Charged and greasy side chains lie next to each other at this site on ClpS, the Clp protease adapter protein of Agrobacterium rubi. A helix presents arginines and a glutamate among its hydrophobic residues, and a neighboring strand carries a run of valines. A binder has to cover the nonpolar surface without leaving charges buried and unpaired.

The target sequence: MSDDAVDLKPKLKTTPKLERPKLYKVILLNDDYTPREFVTIVLKSVFRMGEETGRRVMLIAHQMGSAVVVVCTRDIAETKAKEAIDLAKEAGYPLMFTTEPEE

The starting binder, a nanobody: QVQLVESGGGLAKPGGSLRLSCVATGTLSSINIKGWYRQAPGKDRELVAEITSDGDTDYADSVKGRFTISRDDAKNAVYLQMSDLKSEDTAVYYCNIFNYSESAYYSSERDYWGQGTRVTVSS

A model of the two together, with the target as the first chain:
Amino acid sequence: MSDDAVDLKPKLKTTPKLERPKLYKVILLNDDYTPREFVTIVLKSVFRMGEETGRRVMLIAHQMGSAVVVVCTRDIAETKAKEAIDLAKEAGYPLMFTTEPEE
Amino acid sequence: QVQLVESGGGLAKPGGSLRLSCVATGTLSSINIKGWYRQAPGKDRELVAEITSDGDTDYADSVKGRFTISRDDAKNAVYLQMSDLKSEDTAVYYCNIFNYSESAYYSSERDYWGQGTRVTVSS
């Protein structure tokens, strides 16, 4: 995850927040067919990770079966997940991202 | 919160050996990746070796068979045994730890870097 992927510490302004937005995880699923380099490219291009961070998230997914990529609002999570899935489809890979609520 | 302290760099002759050490202070999650990067003058930083918390390793092609990465989780440490050193290995070597967490209340990743330790290989 890049340091600027999601800012979860909003600065107080003139209007206090009345309620906290529900957050969603974008989760990378490991598979045995997608090349590691391609996974890293997707993490860099769609999720704005640096090269090192992207490779490490990919390695965590390999070790654990999955890895949280980013935590953000529902609309952003779903959009980013779909963008990443579509990139993989165009390249012919089964690479999958899912979204789930952060509870 | 996490600080990395590197040691073991210095001067070596071609064919020689050095052992780099990196000790982390602070608390690491059980899921982390530890590694060594290097940067020669005028070049981009490159991965040398890395090791996952379950012991899986990866090495740059240029160091395979000559360098060995290892970790000691009881000491929060990672080591790089460097053998058959070559002038091309001259660089500043950086310890790196990627500290993974799934919790949304904490950053899901923490990427920590050491200050670097110089390795010079010259005839």
């Amino acid at each position: 995850m890049s340091d600027d992927a999601v800012d979860l510490k909003p600065k107080l302004k003139t209007t206090p927040k009345l309620e906290r937005p529900k957050l969603y995880k974008v989760i990378l699923l490991n598979d045995d067919y997608t090349p590691r380099e391609f996974v890293t490219i997707v993490l860099k291009s769609v999720f704005r990770m640096g090269e090192e961070t992207g490779r490490r998230v990919m390695l965590i997914a390999h070790q654990m079966g999955s890895a949280v990529v980013v935590v953000c609002t529902r609309d952003i999570a779903e959009t980013k997940a779909k963008e990443a899935i579509d990139l993989a489809k165009e390249a012919g890979y089964p690479l999958m991202f899912t979204t789930e609520p952060e509870e | 919160q996490v600080q990395l302290v590197e040691s073991g760099g210095g001067l070596a002759k071609p064919g020689g050996s050095l052992r780099l050490s990196c000790v982390a202070t602070g608390t690491l999650s059980s899921i982390n990746i530890k590694g060594w990067y290097r940067q020669a003058p005028g070049k981009d930083r490159e991965l040398v070796a890395e090791i996952t918390s379950d012991g899986d390793t990866d090495y740059a092609d240029s160091v395979k068979g000559r360098f060995t990465i290892s970790r000691d989780d009881a000491k929060n440490a990672v080591y790089l045994q460097m053998s058959d050193l070559k002038s091309e290995d001259t660089a500043v070597y950086y310890c790196n730890i990627f500290n993974y967490s799934e919790s949304a209340y904490y950053s899901s990743e923490r990427d920590y870097w050491g200050q670097g330790t110089r390795v010079t290989v010259s005839s």

Numbering runs sequentially along each chain and follows no antibody scheme. All structures and binding effects here come from computation, not experiment.

At the start, the binder's CDR1 loop lays Ile31 and Ile33 on the target helix, while CDR2 meets target Arg55 and Gln63. CDR3 surrounds target Arg56 with Asn96, Phe98 and Asp111, and reaches over to the strand. Each variant is made from the best design so far, the incumbent, and compared with it.

## Variant 1: Glu109Pro

With Glu109Pro, the binder is predicted to hold the target about as firmly. Neither glutamate nor proline makes a lasting target contact from this CDR3 position, which may explain why so drastic a swap goes unnoticed. The incumbent stays.

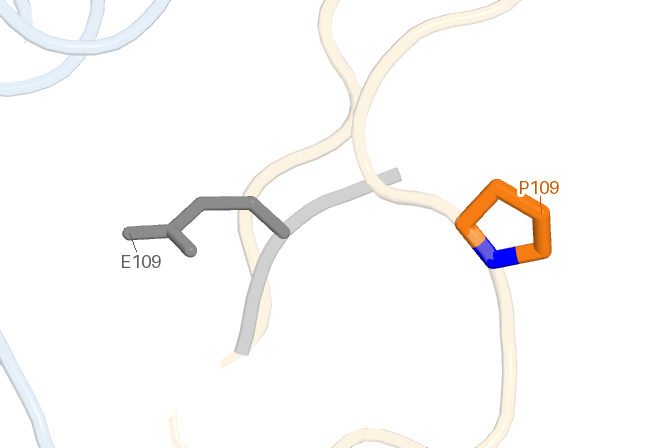
Glu109Pro, with the old binder laid onto the new pose, the old side chain gray and the new one orange; target residues, blue in other close-ups, are too distant to appear. Throughout, dashed lines are the polar contacts of just the one model drawn; the text follows the consensus of the predictions, so the two can differ.

## Variant 2: Tyr105Arg and Glu109Tyr

For the Tyr105Arg and Glu109Tyr variant, predicted binding improves. Tyr109 rests against target Val57 and hydrogen-bonds to the backbone of Val68, where glutamate made no stable contact. Position 105 trades a glancing touch on target Arg20 and Glu102 for a positive charge near Arg20, itself positive. Tyr109 looks the likelier contributor, though this pair cannot separate the two. Both mutations enter the new incumbent.

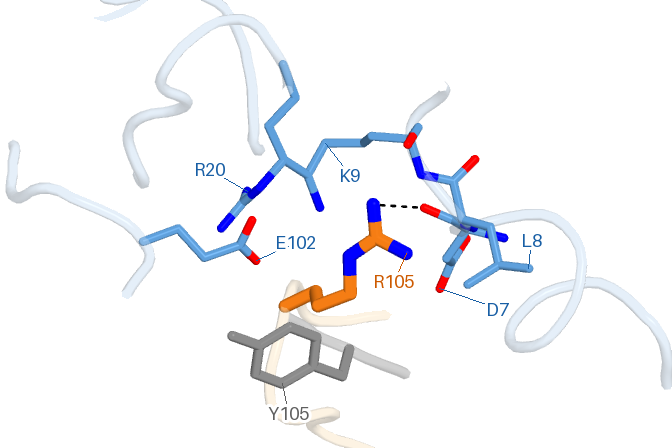
Tyr105Arg, with target Asp7, Leu8, Lys9, Arg20 and Glu102.

## Variant 3: Glu102Asp

Glu102Asp in the binder's CDR3 has an essentially neutral influence on modelled binding. Both acids form a salt bridge with target Lys25, so charge seems to matter more than reach here. The incumbent keeps its glutamate.

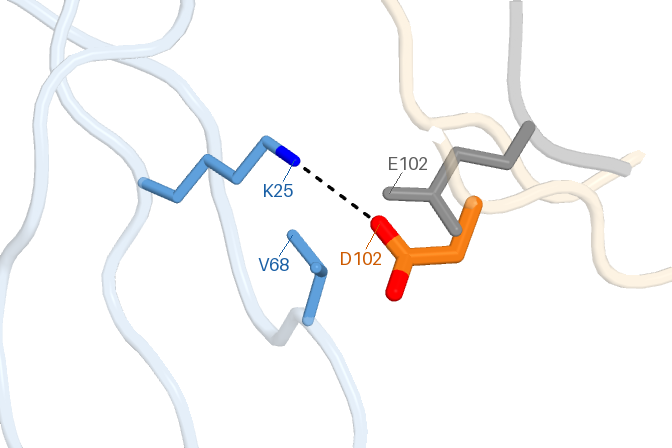
Binder Glu102Asp beside target Lys25 and Val68.

## Variant 4: Phe98Val

With Phe98Val, the binder is expected to hold the target far less firmly. The phenylalanine ring lies against target Thr53, Arg56 and Ile60, whereas the valine variant has no reliable bound arrangement. A short, branched side chain probably cannot span that stretch of helix.

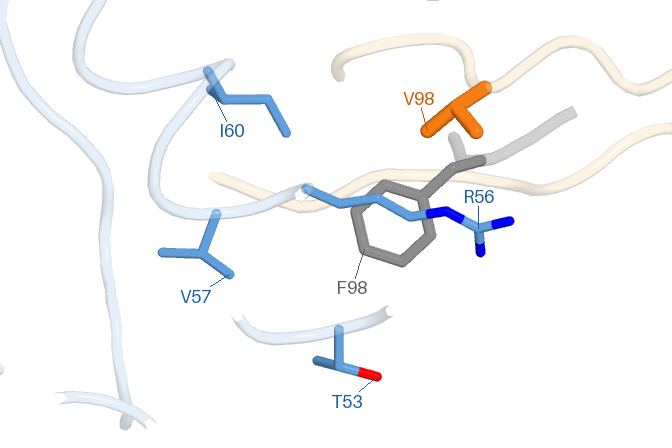
Phe98Val among target Thr53, Arg56, Val57 and Ile60.

## Variant 5: Tyr100Phe and Tyr109Leu

For Tyr100Phe with Tyr109Leu, computed binding deteriorates sharply. In the incumbent, Tyr100 leans on target Ile60, and Tyr109 engages Val57 and the Val68 backbone. The variant gives up both hydroxyls and one ring, and cannot be placed on the target with confidence. Either mutation could contribute.

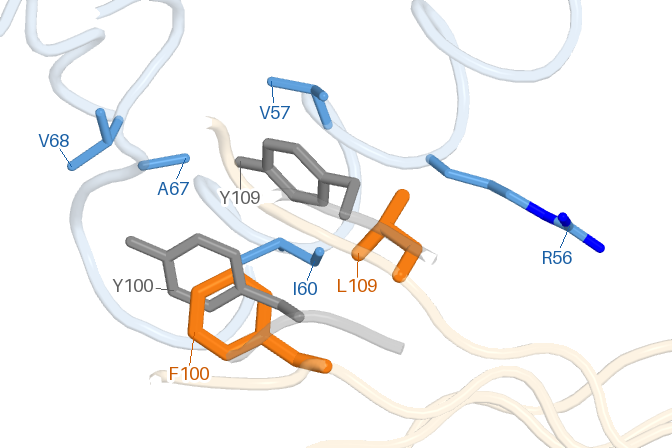
Tyr100Phe and Tyr109Leu, with target Arg56, Val57, Ile60, Ala67 and Val68.

## Variant 6: Phe98Tyr

Phe98Tyr is predicted to disfavor binding. The ring still meets target Arg56 and Ile60 but loses Thr53, and binder Ile31 slips off Ile60. The added hydroxyl may fit poorly in a snug spot, shifting the packing around it.

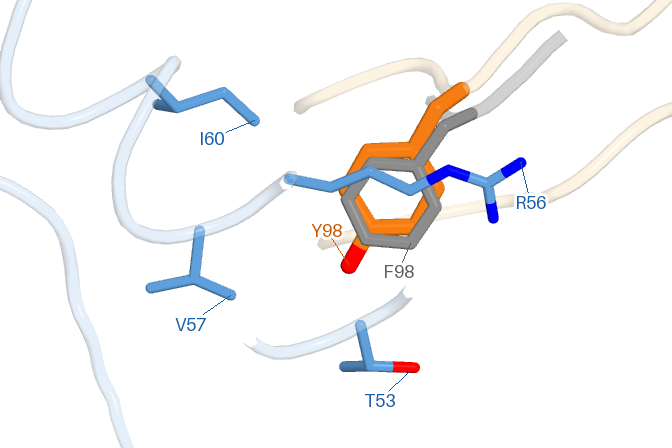
Phe98Tyr against target Thr53, Arg56, Val57 and Ile60.

## Variant 7: Phe98Asp and Arg105Asn

With Phe98Asp and Arg105Asn, the modelled hold on the target is much weaker. Asparagine removes the like charge near target Arg20, but aspartate removes the ring covering Thr53, Arg56 and Ile60, and no trustworthy complex emerges. An acid near Arg56 sounds attractive, yet probably cannot replace that packing.

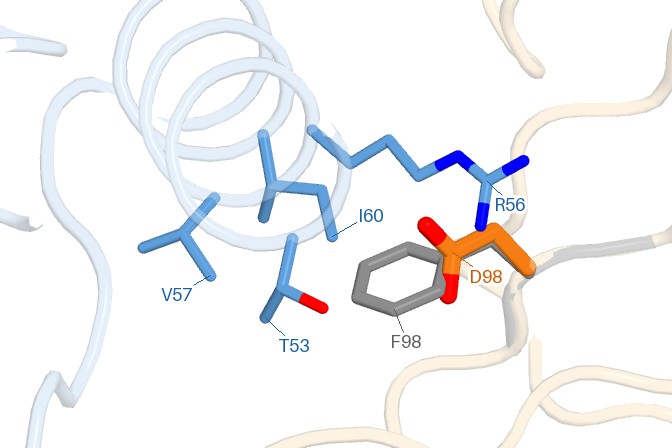
Phe98Asp, laid onto the earlier design's pose, with target Thr53, Arg56, Val57 and Ile60.

## Variant 8: Phe98Leu and Tyr109Asp

For the Phe98Leu and Tyr109Asp variant, expected binding falls steeply. The rings that met target Thr53, Arg56, Val57 and Ile60 are gone, and the binder's placement becomes uncertain. Leucine lacks a flat face and aspartate is costly to bury beside valine, so both are plausible causes.

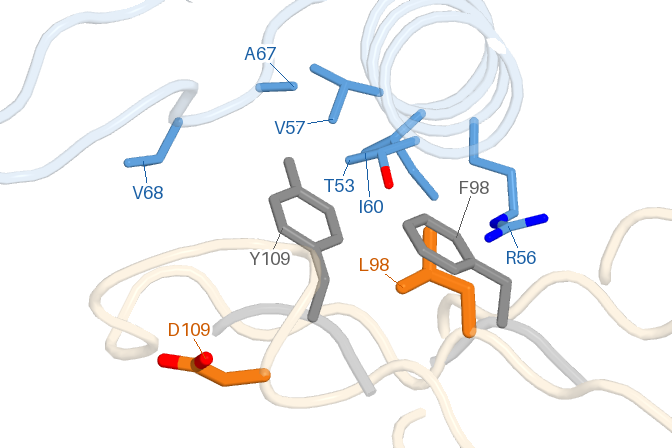
Phe98Leu and Tyr109Asp, with target residues including Arg56, Val57, Ile60 and Val68.

## Variant 9: Phe98Asp and Tyr106Ser

Phe98Asp combined with Tyr106Ser strongly disfavors predicted binding, leaving no dependable pose. Tyr106 only grazes target Val71 and Glu102 in the incumbent, while Phe98 sits squarely on the helix. Suspicion falls on position 98, although neither mutation is tested alone.

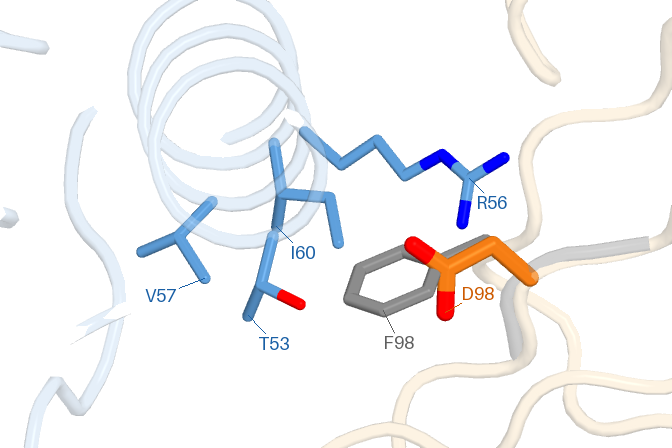
Phe98Asp near target Thr53, Arg56, Val57 and Ile60, with the variant overlaid on the earlier pose.

## Variant 10: Tyr109Val

With Tyr109Val, the binder is computed to grip the target less firmly. Valine keeps neither the contact with target Val57 nor the hydrogen bond to the Val68 backbone. This single mutation shows that tyrosine contributes in its own right, probably through its reach and its hydroxyl.

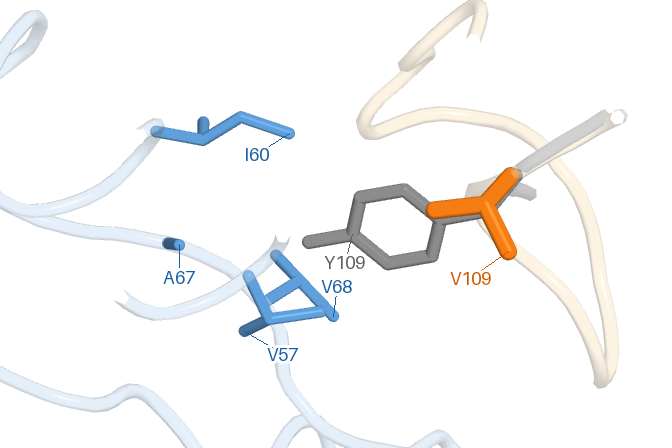
Tyr109Val, with target Val57, Ile60, Ala67 and Val68.

## Variant 11: Asp54Glu and Arg110Lys

For Asp54Glu with Arg110Lys, modelled binding deteriorates, even though both charges are preserved. Asp54 in CDR2 nestles against target Gln63, which the longer glutamate only brushes. Position 110 has no persistent target contact either way. The looser fit at Gln63 may be responsible, but an indirect effect of lysine on CDR3 remains possible.

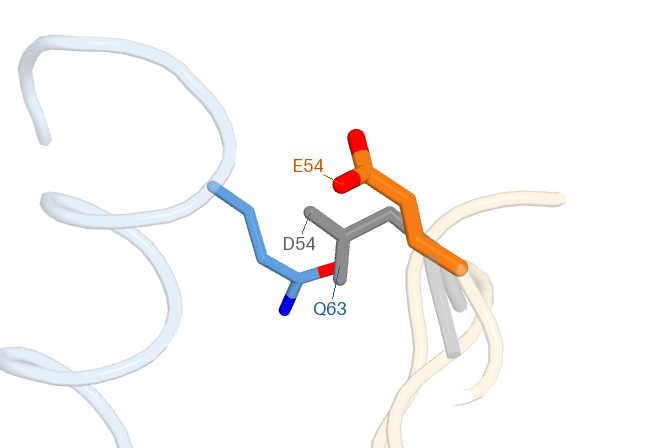
Asp54Glu next to target Gln63.

## Variant 12: Tyr109Leu

Tyr109Leu on its own is expected to disfavor binding. Leucine skims target Thr53 and gives up tyrosine's hold on Val57 and the Val68 backbone, so hydrophobicity alone seems insufficient. The loss is smaller than in variant 5, suggesting that Tyr100Phe adds to the damage there.

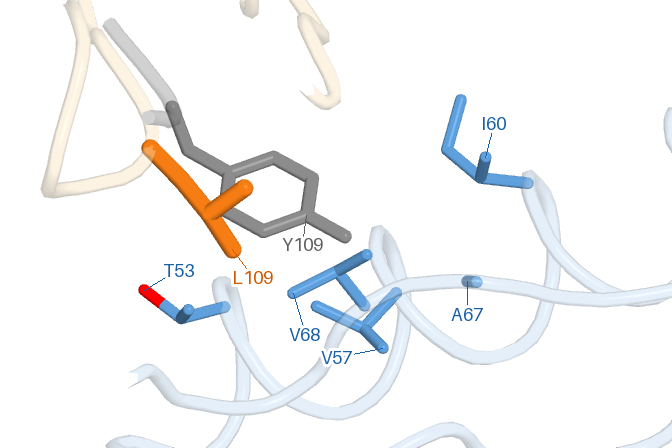
Tyr109Leu, with target Thr53, Val57, Ile60, Ala67 and Val68.

## Variant 13: Ile33Trp and Glu50Ile

With Ile33Trp and Glu50Ile, the predicted grip is far weaker. In the incumbent, Ile33 fits against target Arg56, Leu59 and Ile60, and Glu50 pairs with Arg55. Tryptophan may crowd the helix, and isoleucine cannot form a salt bridge. The variant yields no convincing complex, and the two effects cannot be separated.

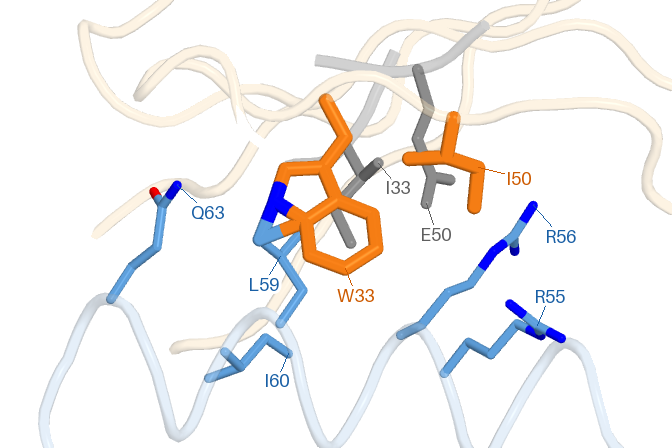
Ile33Trp and Glu50Ile facing target Arg55, Arg56, Leu59, Ile60 and Gln63.

## Variant 14: Phe98Met

For the Phe98Met variant, computed binding drops greatly, and the pose becomes unreliable. Methionine is hydrophobic and fairly large, but its flexible chain apparently cannot stand in for a rigid ring across target Thr53, Arg56 and Ile60.

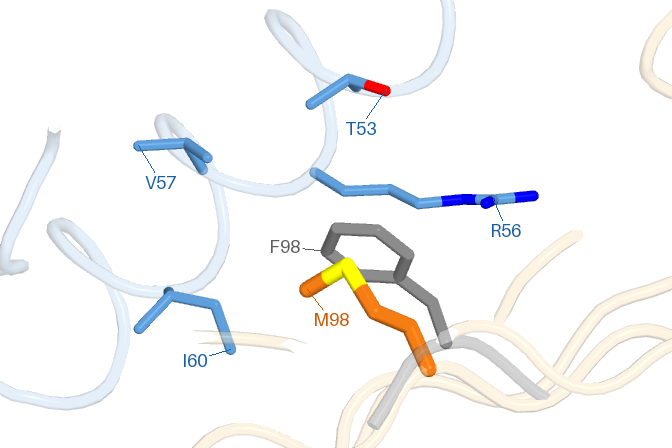
Phe98Met beside target Thr53, Arg56, Val57 and Ile60.

## Variant 15: Phe98Tyr and Ser107Phe

Phe98Tyr together with Ser107Phe heavily disfavors modelled binding. The incumbent has Phe98 on the target helix and little Ser107 against target Val68, while the variant finds no clear docking position. Since Phe98Tyr alone costs less, a bulky ring at 107 probably adds a penalty.

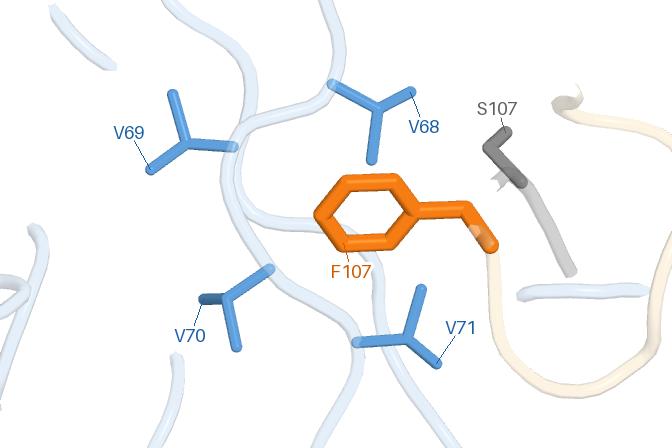
Ser107Phe along target Val68, Val69, Val70 and Val71.

## Variant 16: Tyr100Lys and Ser107Thr

With Tyr100Lys and Ser107Thr, the binder is predicted to hold on much less firmly. Tyr100 and Ser107 contact target Ile60 and Val68 respectively, but the variant's pose is too uncertain to read. Lysine brings a charge to a nonpolar contact and seems the harsher change, though threonine is not cleared.

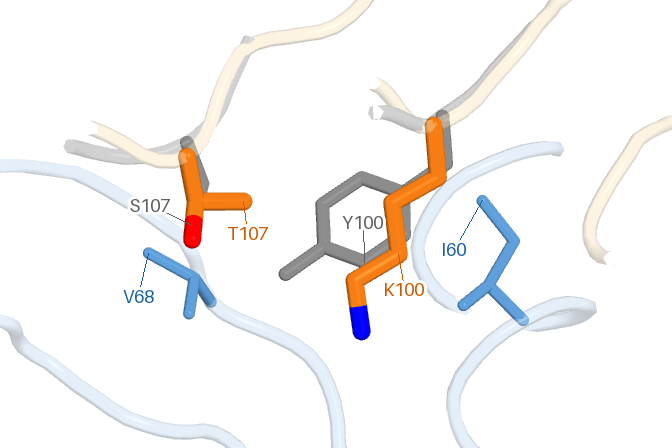
Ser107Thr and Tyr100Lys, with target Ile60 and Val68.

## Variant 17: Asp111Glu

For the Asp111Glu variant, expected binding persists roughly unchanged. The salt bridge to target Arg56 survives, but the longer acid approaches the negative target Glu52. Elsewhere, binder Tyr37 and Glu50 gain contacts with Arg56, and binder Arg105 pairs with target Glu102. Gains and repulsion may cancel, and the incumbent retains Asp111.

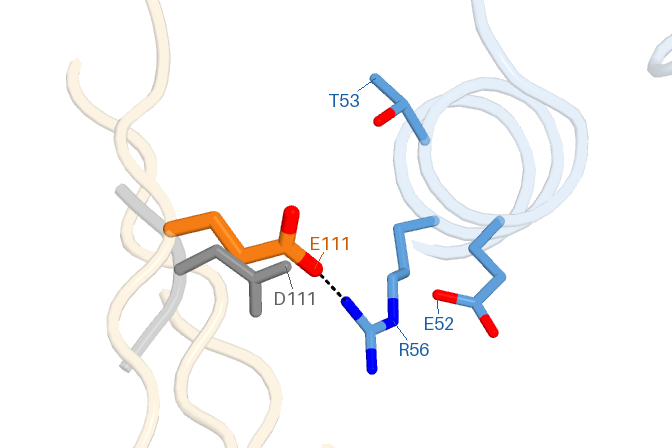
Asp111Glu near target Glu52, Thr53 and Arg56.

## Variant 18: Ser107Val

Ser107Val in CDR3 strongly favors predicted binding. Serine meets only target Val68, whereas valine lies across Val68, Val70 and Val71. Nearby, binder Ser103 gains a backbone hydrogen bond to target Lys25, and Arg105 settles against target Glu102. A compact hydrophobic side chain appears to match the valine-rich strand and help seat the loop. This variant becomes the incumbent.

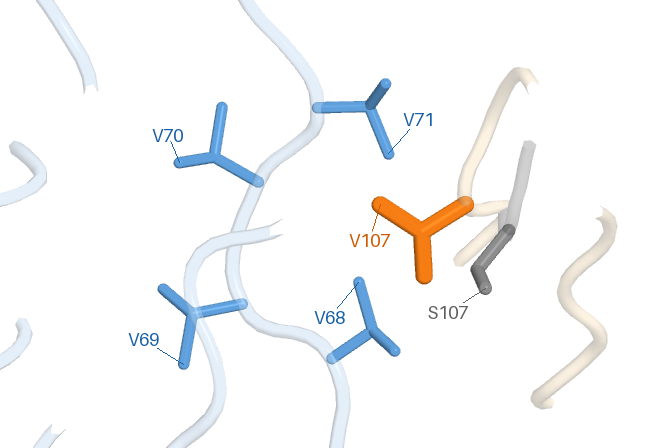
Ser107Val along target Val68, Val69, Val70 and Val71.

## Variant 19: Glu50Leu and Tyr106Ile

With Glu50Leu and Tyr106Ile, the computed hold is far less firm. Leu50 touches target Arg56 but forfeits the salt bridge to Arg55, and binder Tyr109 loses contact with target Ile60. Position 106 merely brushes target Val71 before and after. The missing charge pair is the likelier cause, though it is not isolated, and neither mutation is kept.

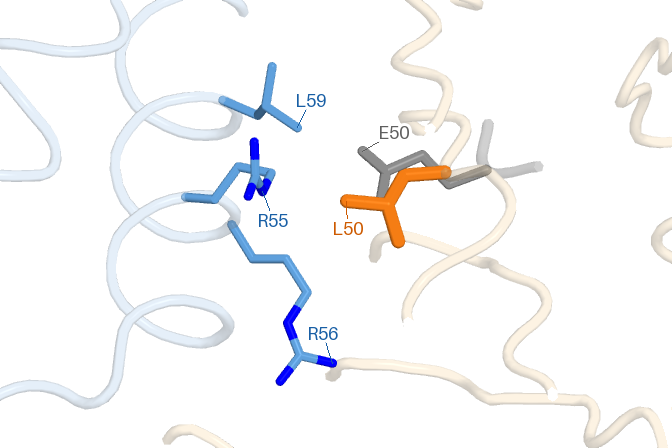
Glu50Leu, with target Arg55, Arg56 and Leu59.

## What the target wants

The best design overall is variant 18, which carries Tyr105Arg, Ser107Val and Glu109Tyr and is predicted to bind far better than the start.

Its sequence: QVQLVESGGGLAKPGGSLRLSCVATGTLSSINIKGWYRQAPGKDRELVAEITSDGDTDYADSVKGRFTISRDDAKNAVYLQMSDLKSEDTAVYYCNIFNYSESARYVSYRDYWGQGTRVTVSS

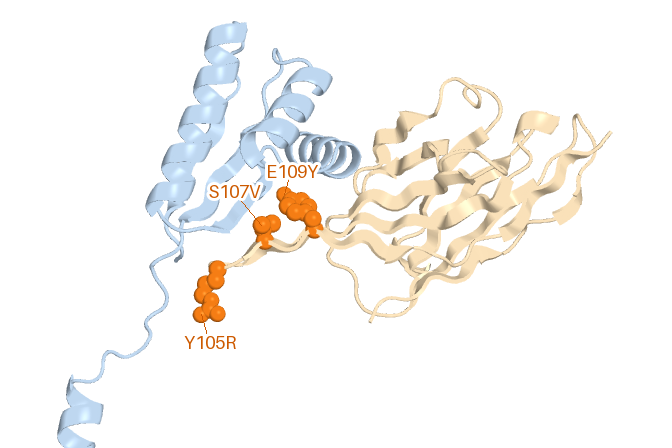
The whole final complex, with the target pale blue, the binder pale orange and side chains that differ from the start as orange spheres.

The predictions favor closely fitted packing from CDR3. Position 98 wants phenylalanine across target Thr53, Arg56 and Ile60, with even tyrosine falling short. Position 107 suits a compact valine on the target's valine strand. Position 109 does best with tyrosine, which covers target Val57 and Ile60 while hydrogen-bonding to the Val68 backbone. Binder Ile31, Ile33 and Tyr100 complete the cover over the helix.

Around that core, the favored design supplies polar partners: Glu50 for target Arg55, Asn96 and Asp111 for Arg56, Glu102 for Lys25, and Ser53 and Asp54 for Gln63. Either acid serves at binder positions 102 and 111.

The predictions argue most directly against trading the rings at 98 and 109 for aliphatic side chains. Paired mutations also warn, less conclusively, against bulky rings at 33 or 107, replacing Tyr100, lengthening Asp54, and swapping the acid at 50 for a hydrophobic residue.